Changing a minibinder against a sarcosine oxidase gamma subunit

A tryptophan on a target helix stands out at this binding site, with a second tryptophan one turn away and a stretch of strands and loops alongside. The target belongs to the sarcosine oxidase gamma subunit family and comes from Alphaproteobacteria. The binder is a 66-residue miniprotein that meets it with an N-terminal loop and two helices.

Target sequence: MADRSGFWTTPPEALAGEGIVVRLLPPVPQIMVSGDLDGFAAAHGLPPPLGLLAATAGPRYALRLARNRMLAVGIGLDPAAGGWVDGAALTPMTGALAVIGITGENAMALVARATAIDPRRPSASAALMFAGATAALCRHDGGLRLHLDRGLVPWLMSWCAATDLFRAPGN

Starting binder: NNSGFFLSAAAQARPMALDVIRMAREAKSEERLKAVMRLGGDFIETHPKYEKLADILDKIYEEKFG

Predicted starting complex, target first:
């Protein structure tokens, strides 16, 4: 039987490692949009939805998740107000999706451990599997932002802590 | 469902368990493999139906360092 003694620490809301910080951001307004994405973006003054690791700054942006689905960020919707509006289905996601900031010179080294993506190949979708979880990933203000289910934040922190970026490797 | 793109923790449990196994197989040192096995234990605490993951990780440990 493998030794499991001493493991049961819960990661904090931030984890610092070798040239890297992983941090849970305060809640961010978010709307899931399916359908006429261009119409929604035009109506709300949003830039075109970002692909994988596309760069943005500031509080308002959108992440393309599929051909007809995006996550609008920095715009909130009353939780009771979801529904079909002008060719798009809108679901409030504020509080359901956490946003994780990943900063430091080794931020992309974490991405290489957590994903199978090639960061030099463009993708129209920001969606990926990150540490086994469905997520969306972009560049933001010189770092990265990872959007994922709020309930997976403890897992993500524990997963990060198990990599050699946050633990001394055995060689 | 418009919100269904981001799966719940329960719905993603199988891909998460598979990723723990991958990390264990890729581990190059006993210390890293033990860290992955602790991650696996934490996973089982919140997903008890995946208790067989512990047996898989024990087998990987024996193959590499037993």
């Amino acid at each position: 039987m493998a030794d499991r003694s001493g493991f049961w620490t819960t990661p904090p809301e931030a984890l610092a490692g070798e040239g890297i910080v992983v941090r849970l951001l305060p809640p961010v307004p978010q709307i899931m949009v399916s359908g006429d994405l261009d119409g929604f973006a035009a109506a709300h003054g949003l830039p075109p939805p970002l692909g994988l690791l596309a760069a943005t700054a500031g509080p308002r942006y959108a992440l393309r998740l599929a051909r007809n689905r995006m996550l609008a960020v920095g715009i909130g919707l009353d939780p009771a107000a979801g529904g079909w509006v002008d060719g798009a289905a809108l679901t409030p996601m504020t509080g359901a999706l956490a946003v994780i900031g990943i900063t430091g010179e080794n931020a992309m080294a974490l991405v290489a451990r957590a994903t199978a993506i090639d960061p030099r190949r463009p993708s129209a979708s920001a969606a990926l599997m990150f540490a086994g979880a469905t997520a969306a990933l972009c560049r933001h203000d010189g770092g990265l932002r990872l959007h994922l289910d709020r309930g997976l934040v403890p897992w993500l922190m524990s997963w990060c802590a198990a990599t050699d970026l946050f633990r001394a490797p055995g060689n | 469902n418009n919100s269904g793109f981001f799966l719940s923790a329960a719905a993603q449990a199988r891909p998460m368990a598979l990723d723990v196994i991958r990390m264990a197989r890729e581990a190059k040192s006993e210390e890293r493999l033990k860290a992955v096995m602790r991650l696996g234990g934490d996973f089982i605490e919140t997903h008890p139906k995946y208790e067989k993951l512990a047996d898989i990780l024990d087998k990987i440990y024996e193959e590499k360092f037993g």

All structures and outcomes here come from computation, not from experiment. Each variant makes one change to the parent sequence, meaning the best design so far, and only a predicted improvement is carried forward.

1. Can I order the binder with methionine in place of Leu7 without worrying about losing binding? Result: Yes, predicted binding holds steady. This leucine, in the binder's loop, only grazes the target's Thr134 and Asp149, and methionine grazes Thr134 alone. Exchanging hydrophobic side chains at such a peripheral spot seems to matter little, and Leu7 stays.

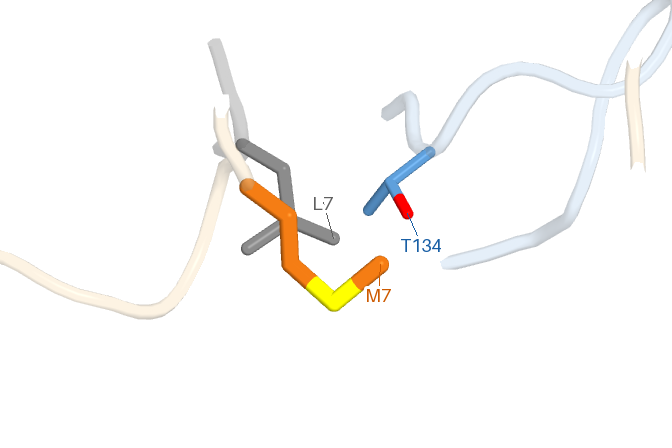
Methionine (orange) in place of Leu7 (gray), with the target's Thr134 (blue). Here and below, any dashes link polar atoms that lie close in one sampled model; the text follows the consensus of the predictions, so the two can differ.

2. Could phenylalanine in place of Glu31 weaken the interaction with the target? Result: Unlikely; it is expected to stay similar. The glutamate, in the binder's second helix, brushes the target's Ala168, while the aromatic ring finds no lasting partner. Binder Ala9 also loses its contact with target Leu152, at no evident cost.

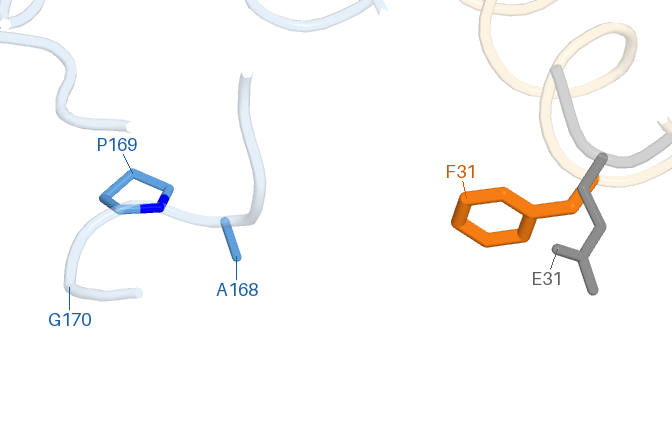
Phenylalanine in place of Glu31, with target Ala168, Pro169 and Gly170.

3. Could glutamine in place of Ala35 boost the binder's affinity? Result: No, it is predicted to reduce binding. This second-helix alanine lightly touches the target's Ala162, and with glutamine the binder can no longer be placed reliably. A gap that accepts a methyl group may be too tight for a longer, polar side chain.

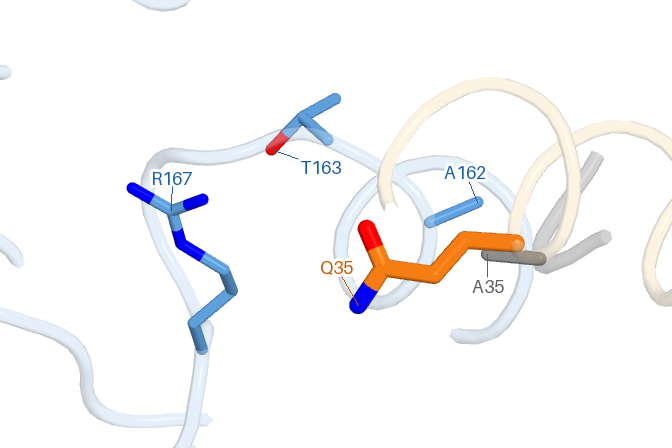
Glutamine in place of Ala35, with target Ala162, Thr163 and Arg167.

4. Does isoleucine in place of Asp42 hurt binding? Result: No, computed binding is essentially unchanged. From the binder's second helix, either side chain just skims the target's Phe7 and Ser158. Trading a charge for a hydrophobic group brings no closer packing, which probably explains the lack of gain.

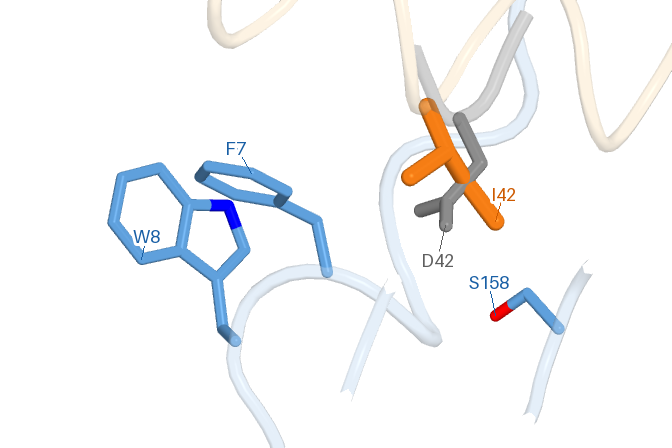
Isoleucine in place of Asp42, with target Phe7, Trp8 and Ser158.

5. Does the variant with histidine in place of Phe43 bind more tightly than the parent sequence? Result: No, modelled binding is about the same. The second-helix phenylalanine rests against the target's Trp155. Histidine keeps that contact, adds packing with target Pro154 and Ser158, and uses its polar ring to hydrogen-bond to that serine. Meanwhile binder Phe5 leaves target Arg69. That loss, or the cost of taking a polar ring out of water, may offset the gains, and Phe43 stays.

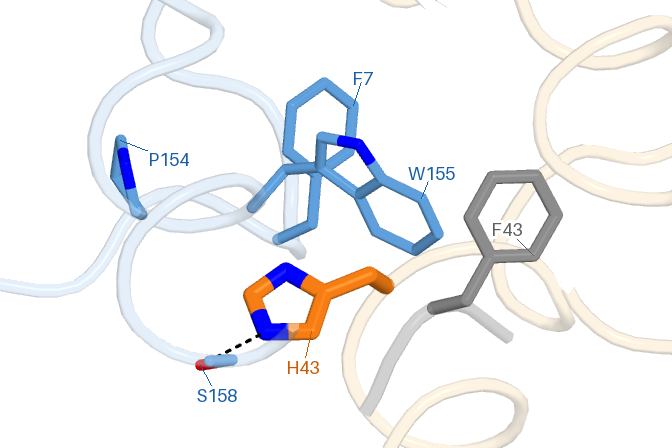
Histidine in place of Phe43, with target Pro154, Trp155 and Ser158.

6. Can I order phenylalanine in place of Leu39 without risking a loss of binding? Result: No, binding is predicted to drop. Leucine reaches from the binder's second helix to nestle among the target's Trp155, Ser158, Trp159 and Ala162. With phenylalanine, no dependable bound arrangement emerges. Its rigid ring, though also hydrophobic, may be the wrong shape for this hollow.

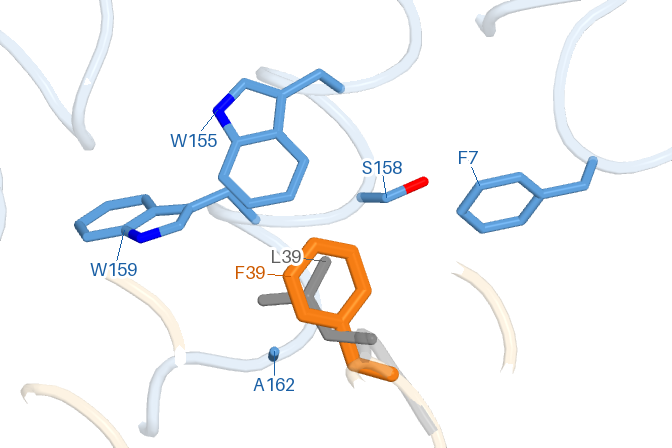
Phenylalanine in place of Leu39, with target Trp155, Ser158, Trp159 and Ala162.

7. Could tryptophan in place of Val20 weaken the interaction? Result: Yes, a weaker interaction is expected. Valine, in the binder's first helix, lies against the target's Trp155, and the change leaves the binder's position uncertain. Aromatic rings can stack favorably, but a bulky indole probably lacks room where the small valine fits.

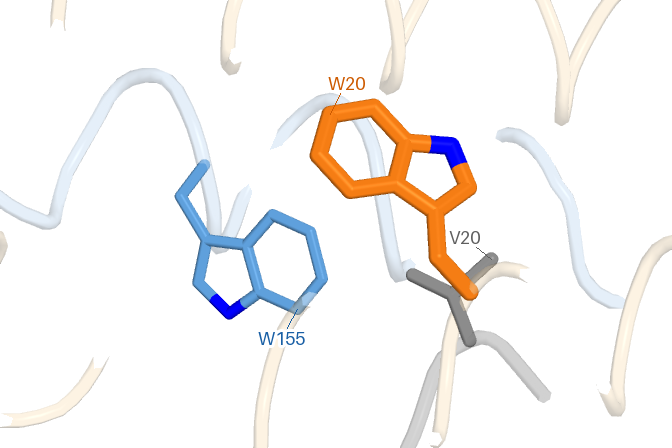
Tryptophan in place of Val20, with target Trp155.

8. Could isoleucine in place of Leu39 strengthen the binder's hold? Result: No, predicted binding falls. Leucine's fit against the target helix bearing Trp155 and Trp159 gives way to a complex that cannot be modelled with confidence. Isoleucine is the same size but branches nearer the backbone, which suggests that shape matters here even when bulk is unchanged.

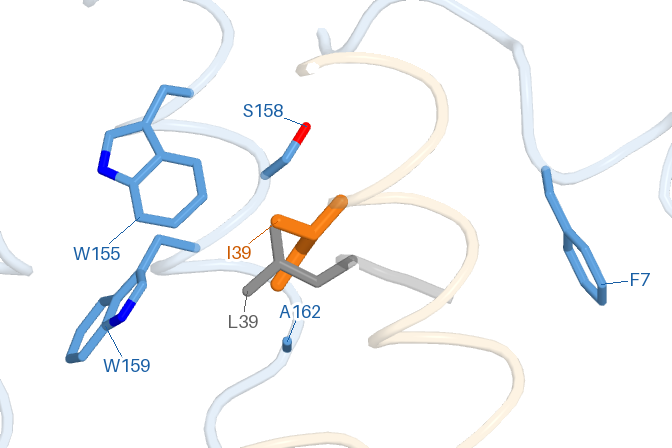
Isoleucine in place of Leu39, with target Trp155, Ser158, Trp159 and Ala162.

9. Does tryptophan in place of Leu39 hurt binding? Result: Yes, it hurts computed binding. The variant has no trustworthy placement, so its contacts are unknown. The largest side chain presumably overfills the space leucine occupies beside the target's Trp155 and Trp159. Like phenylalanine and isoleucine, it points to a need for leucine's particular shape.

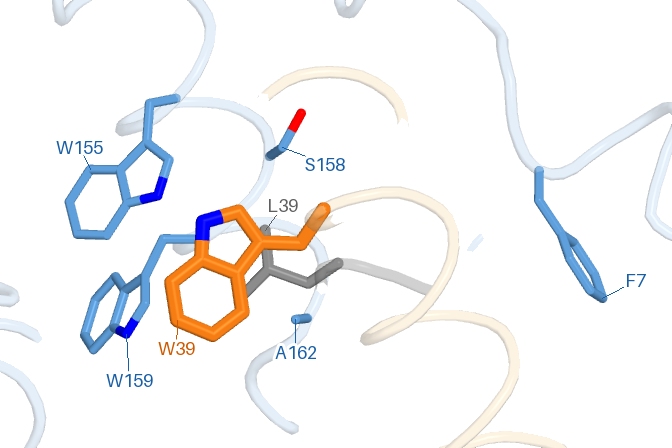
Tryptophan in place of Leu39, with target Trp155, Ser158, Trp159 and Ala162.

10. Does the variant with threonine in place of Met16 bind more tightly than the parent sequence? Result: No; predicted binding is far weaker. Methionine extends from the binder's first helix across the target's Gly132, Leu152 and Trp155. The threonine variant settles into no clear binding mode. Short and polar, threonine probably cannot cover this hydrophobic patch, and it is also less suited to a helix.

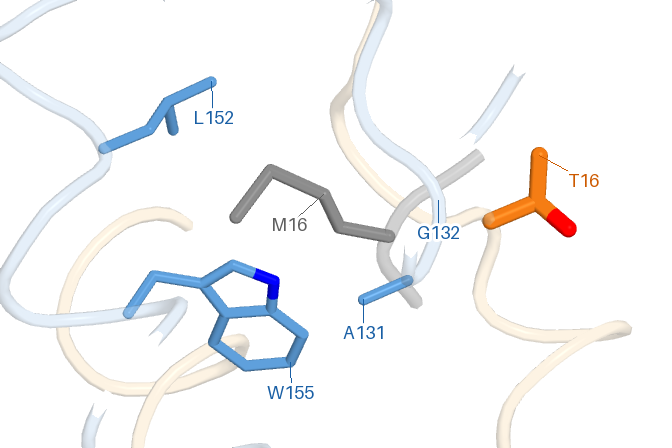
Threonine in place of Met16, overlaid on the parent's pose, with target Gly132, Leu152 and Trp155.

11. Can I order tyrosine in place of Met16 and expect to keep the same binding? Result: No, modelled binding drops. Tyrosine has the reach that threonine lacks, yet the binder's placement is again unreliable. Together, these variants suggest that methionine's flexible, unbranched chain follows the surface around the target's Leu152 and Trp155 better than either a stub or a stiff ring.

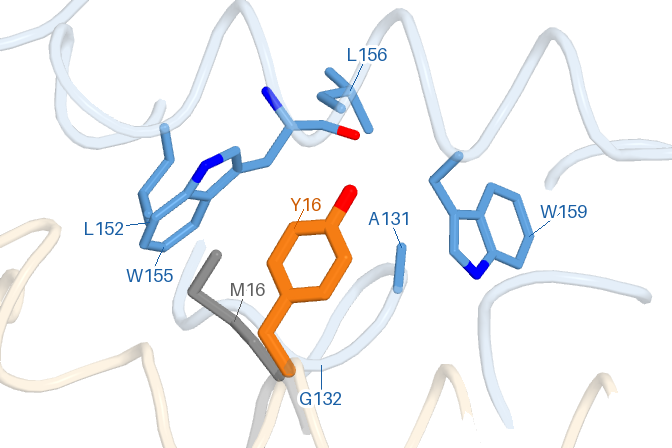
Tyrosine in place of Met16, with target Gly132, Leu152, Trp155 and Trp159.

12. Could serine in place of Arg32 weaken the interaction with the target? Result: Unlikely; it is predicted to strengthen it. The arginine, in the binder's second helix, leans on the target's Asp164, whereas serine hydrogen-bonds to the target's Arg167. A small, neutral hydroxyl is plausibly a better neighbor for that arginine than another positive charge. Ser32 joins the parent sequence.

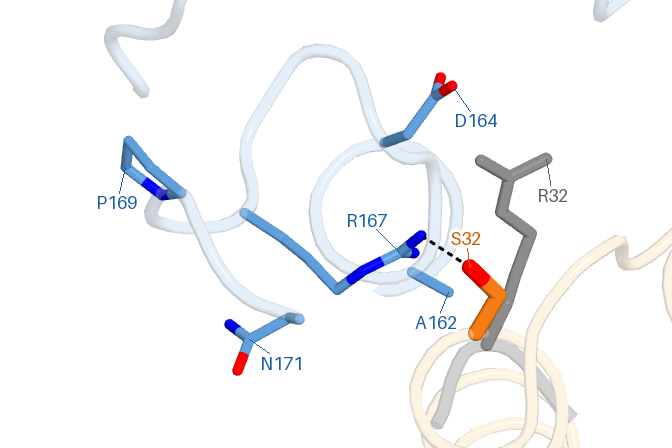
Serine in place of Arg32, with target Asp164 and Arg167.

13. Could glutamate in place of Ala9 boost affinity for the target? Result: Yes, it is expected to boost binding. Both residues, in the binder's first helix, sit against the target's Leu152, and the only other difference is that binder Phe6 loses its contact with target Thr134. The contacts do not explain the gain. Glu9 is carried forward alongside Ser32.

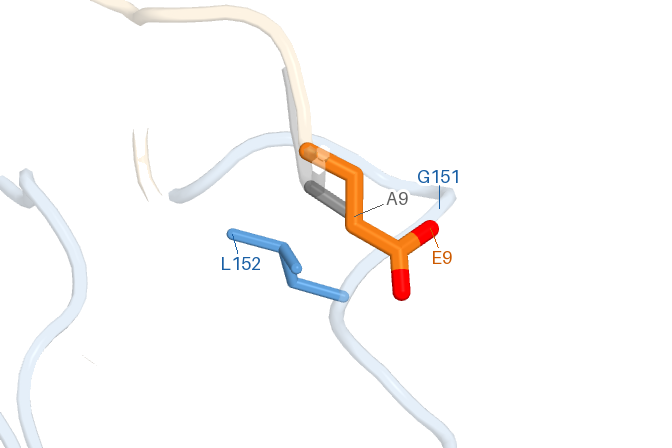
Glutamate in place of Ala9, with target Gly151 and Leu152.

14. Does aspartate in place of Thr46 hurt binding? Result: No, predicted binding is essentially unchanged. Neither residue keeps in touch with the target from this second-helix position. Elsewhere, binder Phe6 gains target Ala136 and binder Leu7 forms a backbone hydrogen bond with target Thr134, while binder Phe5 and Pro15 lose target Thr134 and Gly132, respectively. These shifts may cancel out, and Thr46 stays.

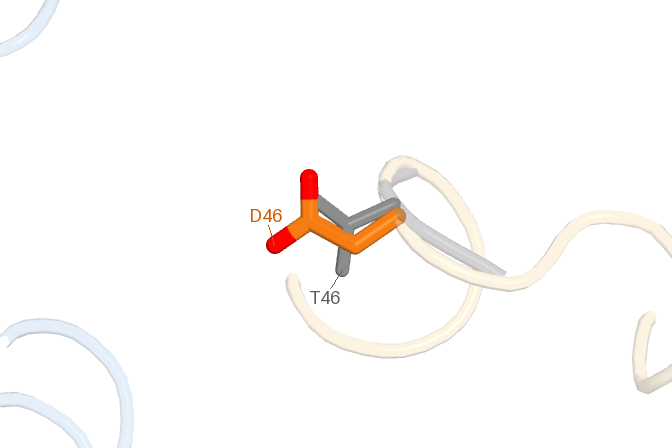
Aspartate in place of Thr46, with no target residue near enough to draw.

15. Does the variant with glutamate in place of Asp19 bind more tightly than the parent sequence? Result: Yes, it is predicted to bind far more tightly. The first-helix aspartate already touches the target's Ala131 and hydrogen-bonds to its Trp159. Glutamate keeps both interactions and also packs against target Trp155 and Trp159. Its extra methylene probably lets it lie along the rings while the carboxylate still accepts the hydrogen bond. Binder Gln12 gains a hydrogen bond to the backbone of target Gly132 and trades target Ala133 for Leu152, which binder Glu9 releases. Binder Phe5 also reaches target Met32. Glu19 joins the parent sequence.

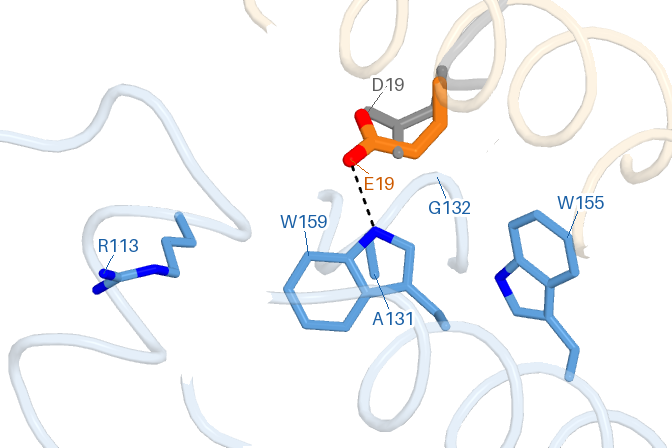
Glutamate in place of Asp19, with target Ala131, Trp155 and Trp159.

16. Can I order phenylalanine in place of Asn2 without worrying about losing binding? Result: No, binding is expected to drop. In the binder's loop, asparagine hydrogen-bonds to the target's Ser34 and Thr91 and to the backbone of its Met32 and Ala89, while also packing against Met32 and Thr91. Phenylalanine, lacking the amide, retains only the packing with Thr91, and binder Phe5 loses target Met32 too. New contacts from binder Phe6 to target Ala135 and binder Gln12 to target Ala133 apparently cannot replace the polar network.

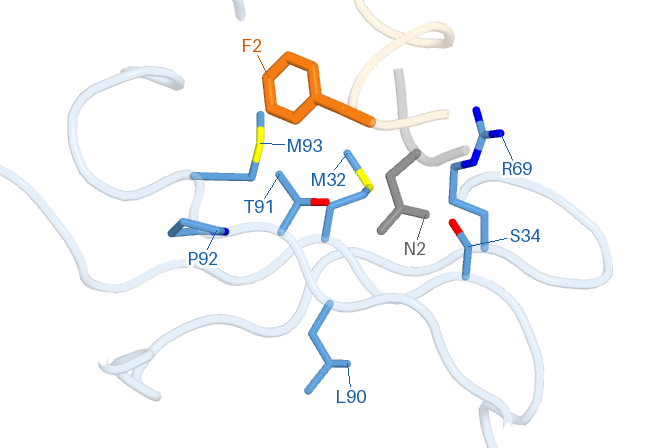
Phenylalanine in place of Asn2, with target Met32, Ser34 and Thr91.

17. Could isoleucine in place of Val20 weaken the interaction? Result: Yes, the computed interaction is weaker. Isoleucine still meets the target's Trp155, but binder Phe43 no longer does. Binder Gln12 loses its hydrogen bond to the backbone of target Gly132, and binder Phe5 leaves target Met32. As with tryptophan at this position, added bulk seems to disturb the fit, even when it is a single carbon.

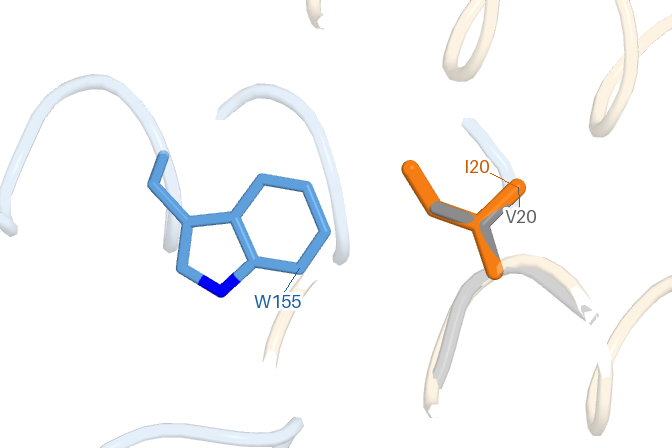
Isoleucine in place of Val20, with target Trp155.

18. Could aspartate in place of Thr46 boost affinity now that the parent sequence carries Glu19? Result: No, it is predicted to reduce binding. The position still makes no lasting target contact. Binder Phe6 gains the target's Leu65, Leu71 and Ala135, but binder Phe5, Gln12 and Phe43 lose the target's Met32, Leu152 and Trp155, respectively. The effect is presumably indirect, and it shows that a change that is neutral in one parent can be costly in another.

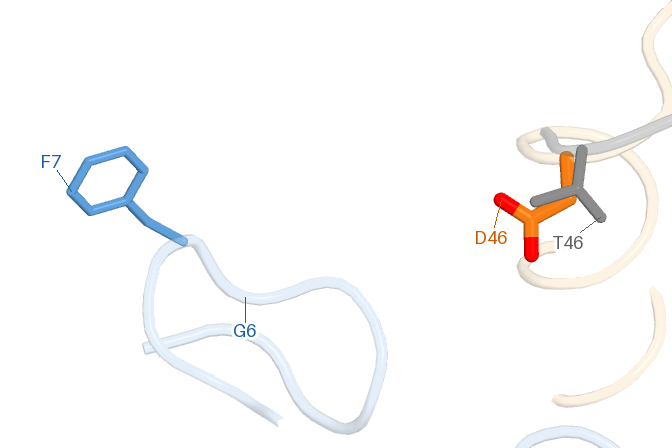
Aspartate in place of Thr46, with target Gly6 and Phe7.

19. Does serine in place of Gly4 hurt binding? Result: Yes, modelled binding suffers. Either residue makes only glancing contact with the target's Arg69 from the binder's loop. Binder Phe6 picks up target Leu65, Ala135 and Leu148, while binder Phe5 loses target Met32 and binder Gln12 loses its hydrogen bond to target Gly132. Glycine allows backbone angles that serine disfavors, so the change may reshape the loop.

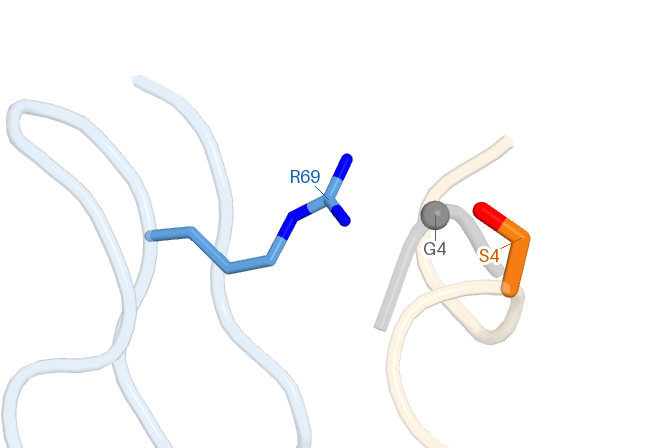
Serine in place of Gly4, with target Arg69.

The best design overall is variant 15, which combines serine in place of Arg32, glutamate in place of Ala9 and glutamate in place of Asp19. It is predicted to bind far better than the starting binder, and its interface is modelled with confidence.

Final binder: NNSGFFLSEAAQARPMALEVIRMAREAKSEESLKAVMRLGGDFIETHPKYEKLADILDKIYEEKFG

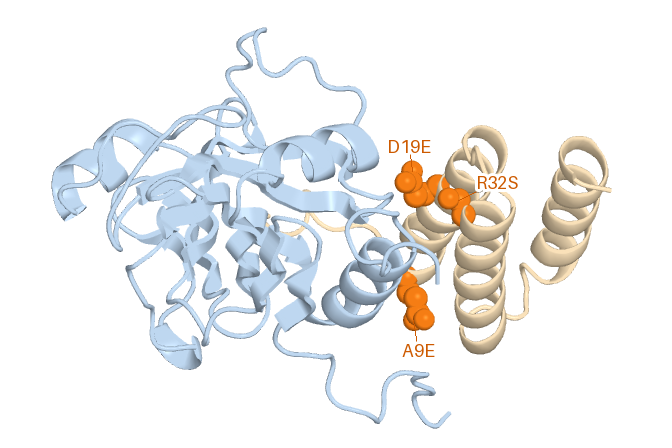
The final complex, with the target pale blue, the binder pale orange and the changed side chains as orange spheres.

What does this target want from a binder? The predictions favor a close fit around its Trp155 and Trp159. On the binder, that means a flexible methionine at 16, a small valine at 20 and leucine at 39, with a ring at 43, where phenylalanine and histidine do about equally well. The largest gain comes from glutamate at 19, which combines packing on both tryptophans with a hydrogen bond to target Trp159. Nearby, the predictions favor a small alanine at binder position 35 and serine at 32, which hydrogen-bonds to target Arg167. Glutamate at 9 helps when introduced, for no clear structural reason.

Along the target's strands, the predictions favor the hydrogen-bonding amide of binder Asn2, with glycine kept at 4. The binder's Phe5, Phe6, Pro15 and Met23 supply further packing, and its Gln12 and Arg22 hydrogen-bond to the target's backbone, though no variant tests these positions. Changes at the lightly engaged binder positions 7, 31 and 42 make little difference. The predictions argue against extra bulk at 20 or 35, aromatic or beta-branched replacements at 16 or 39, a nonpolar ring at 2, and aspartate at 46 once Glu19 is present.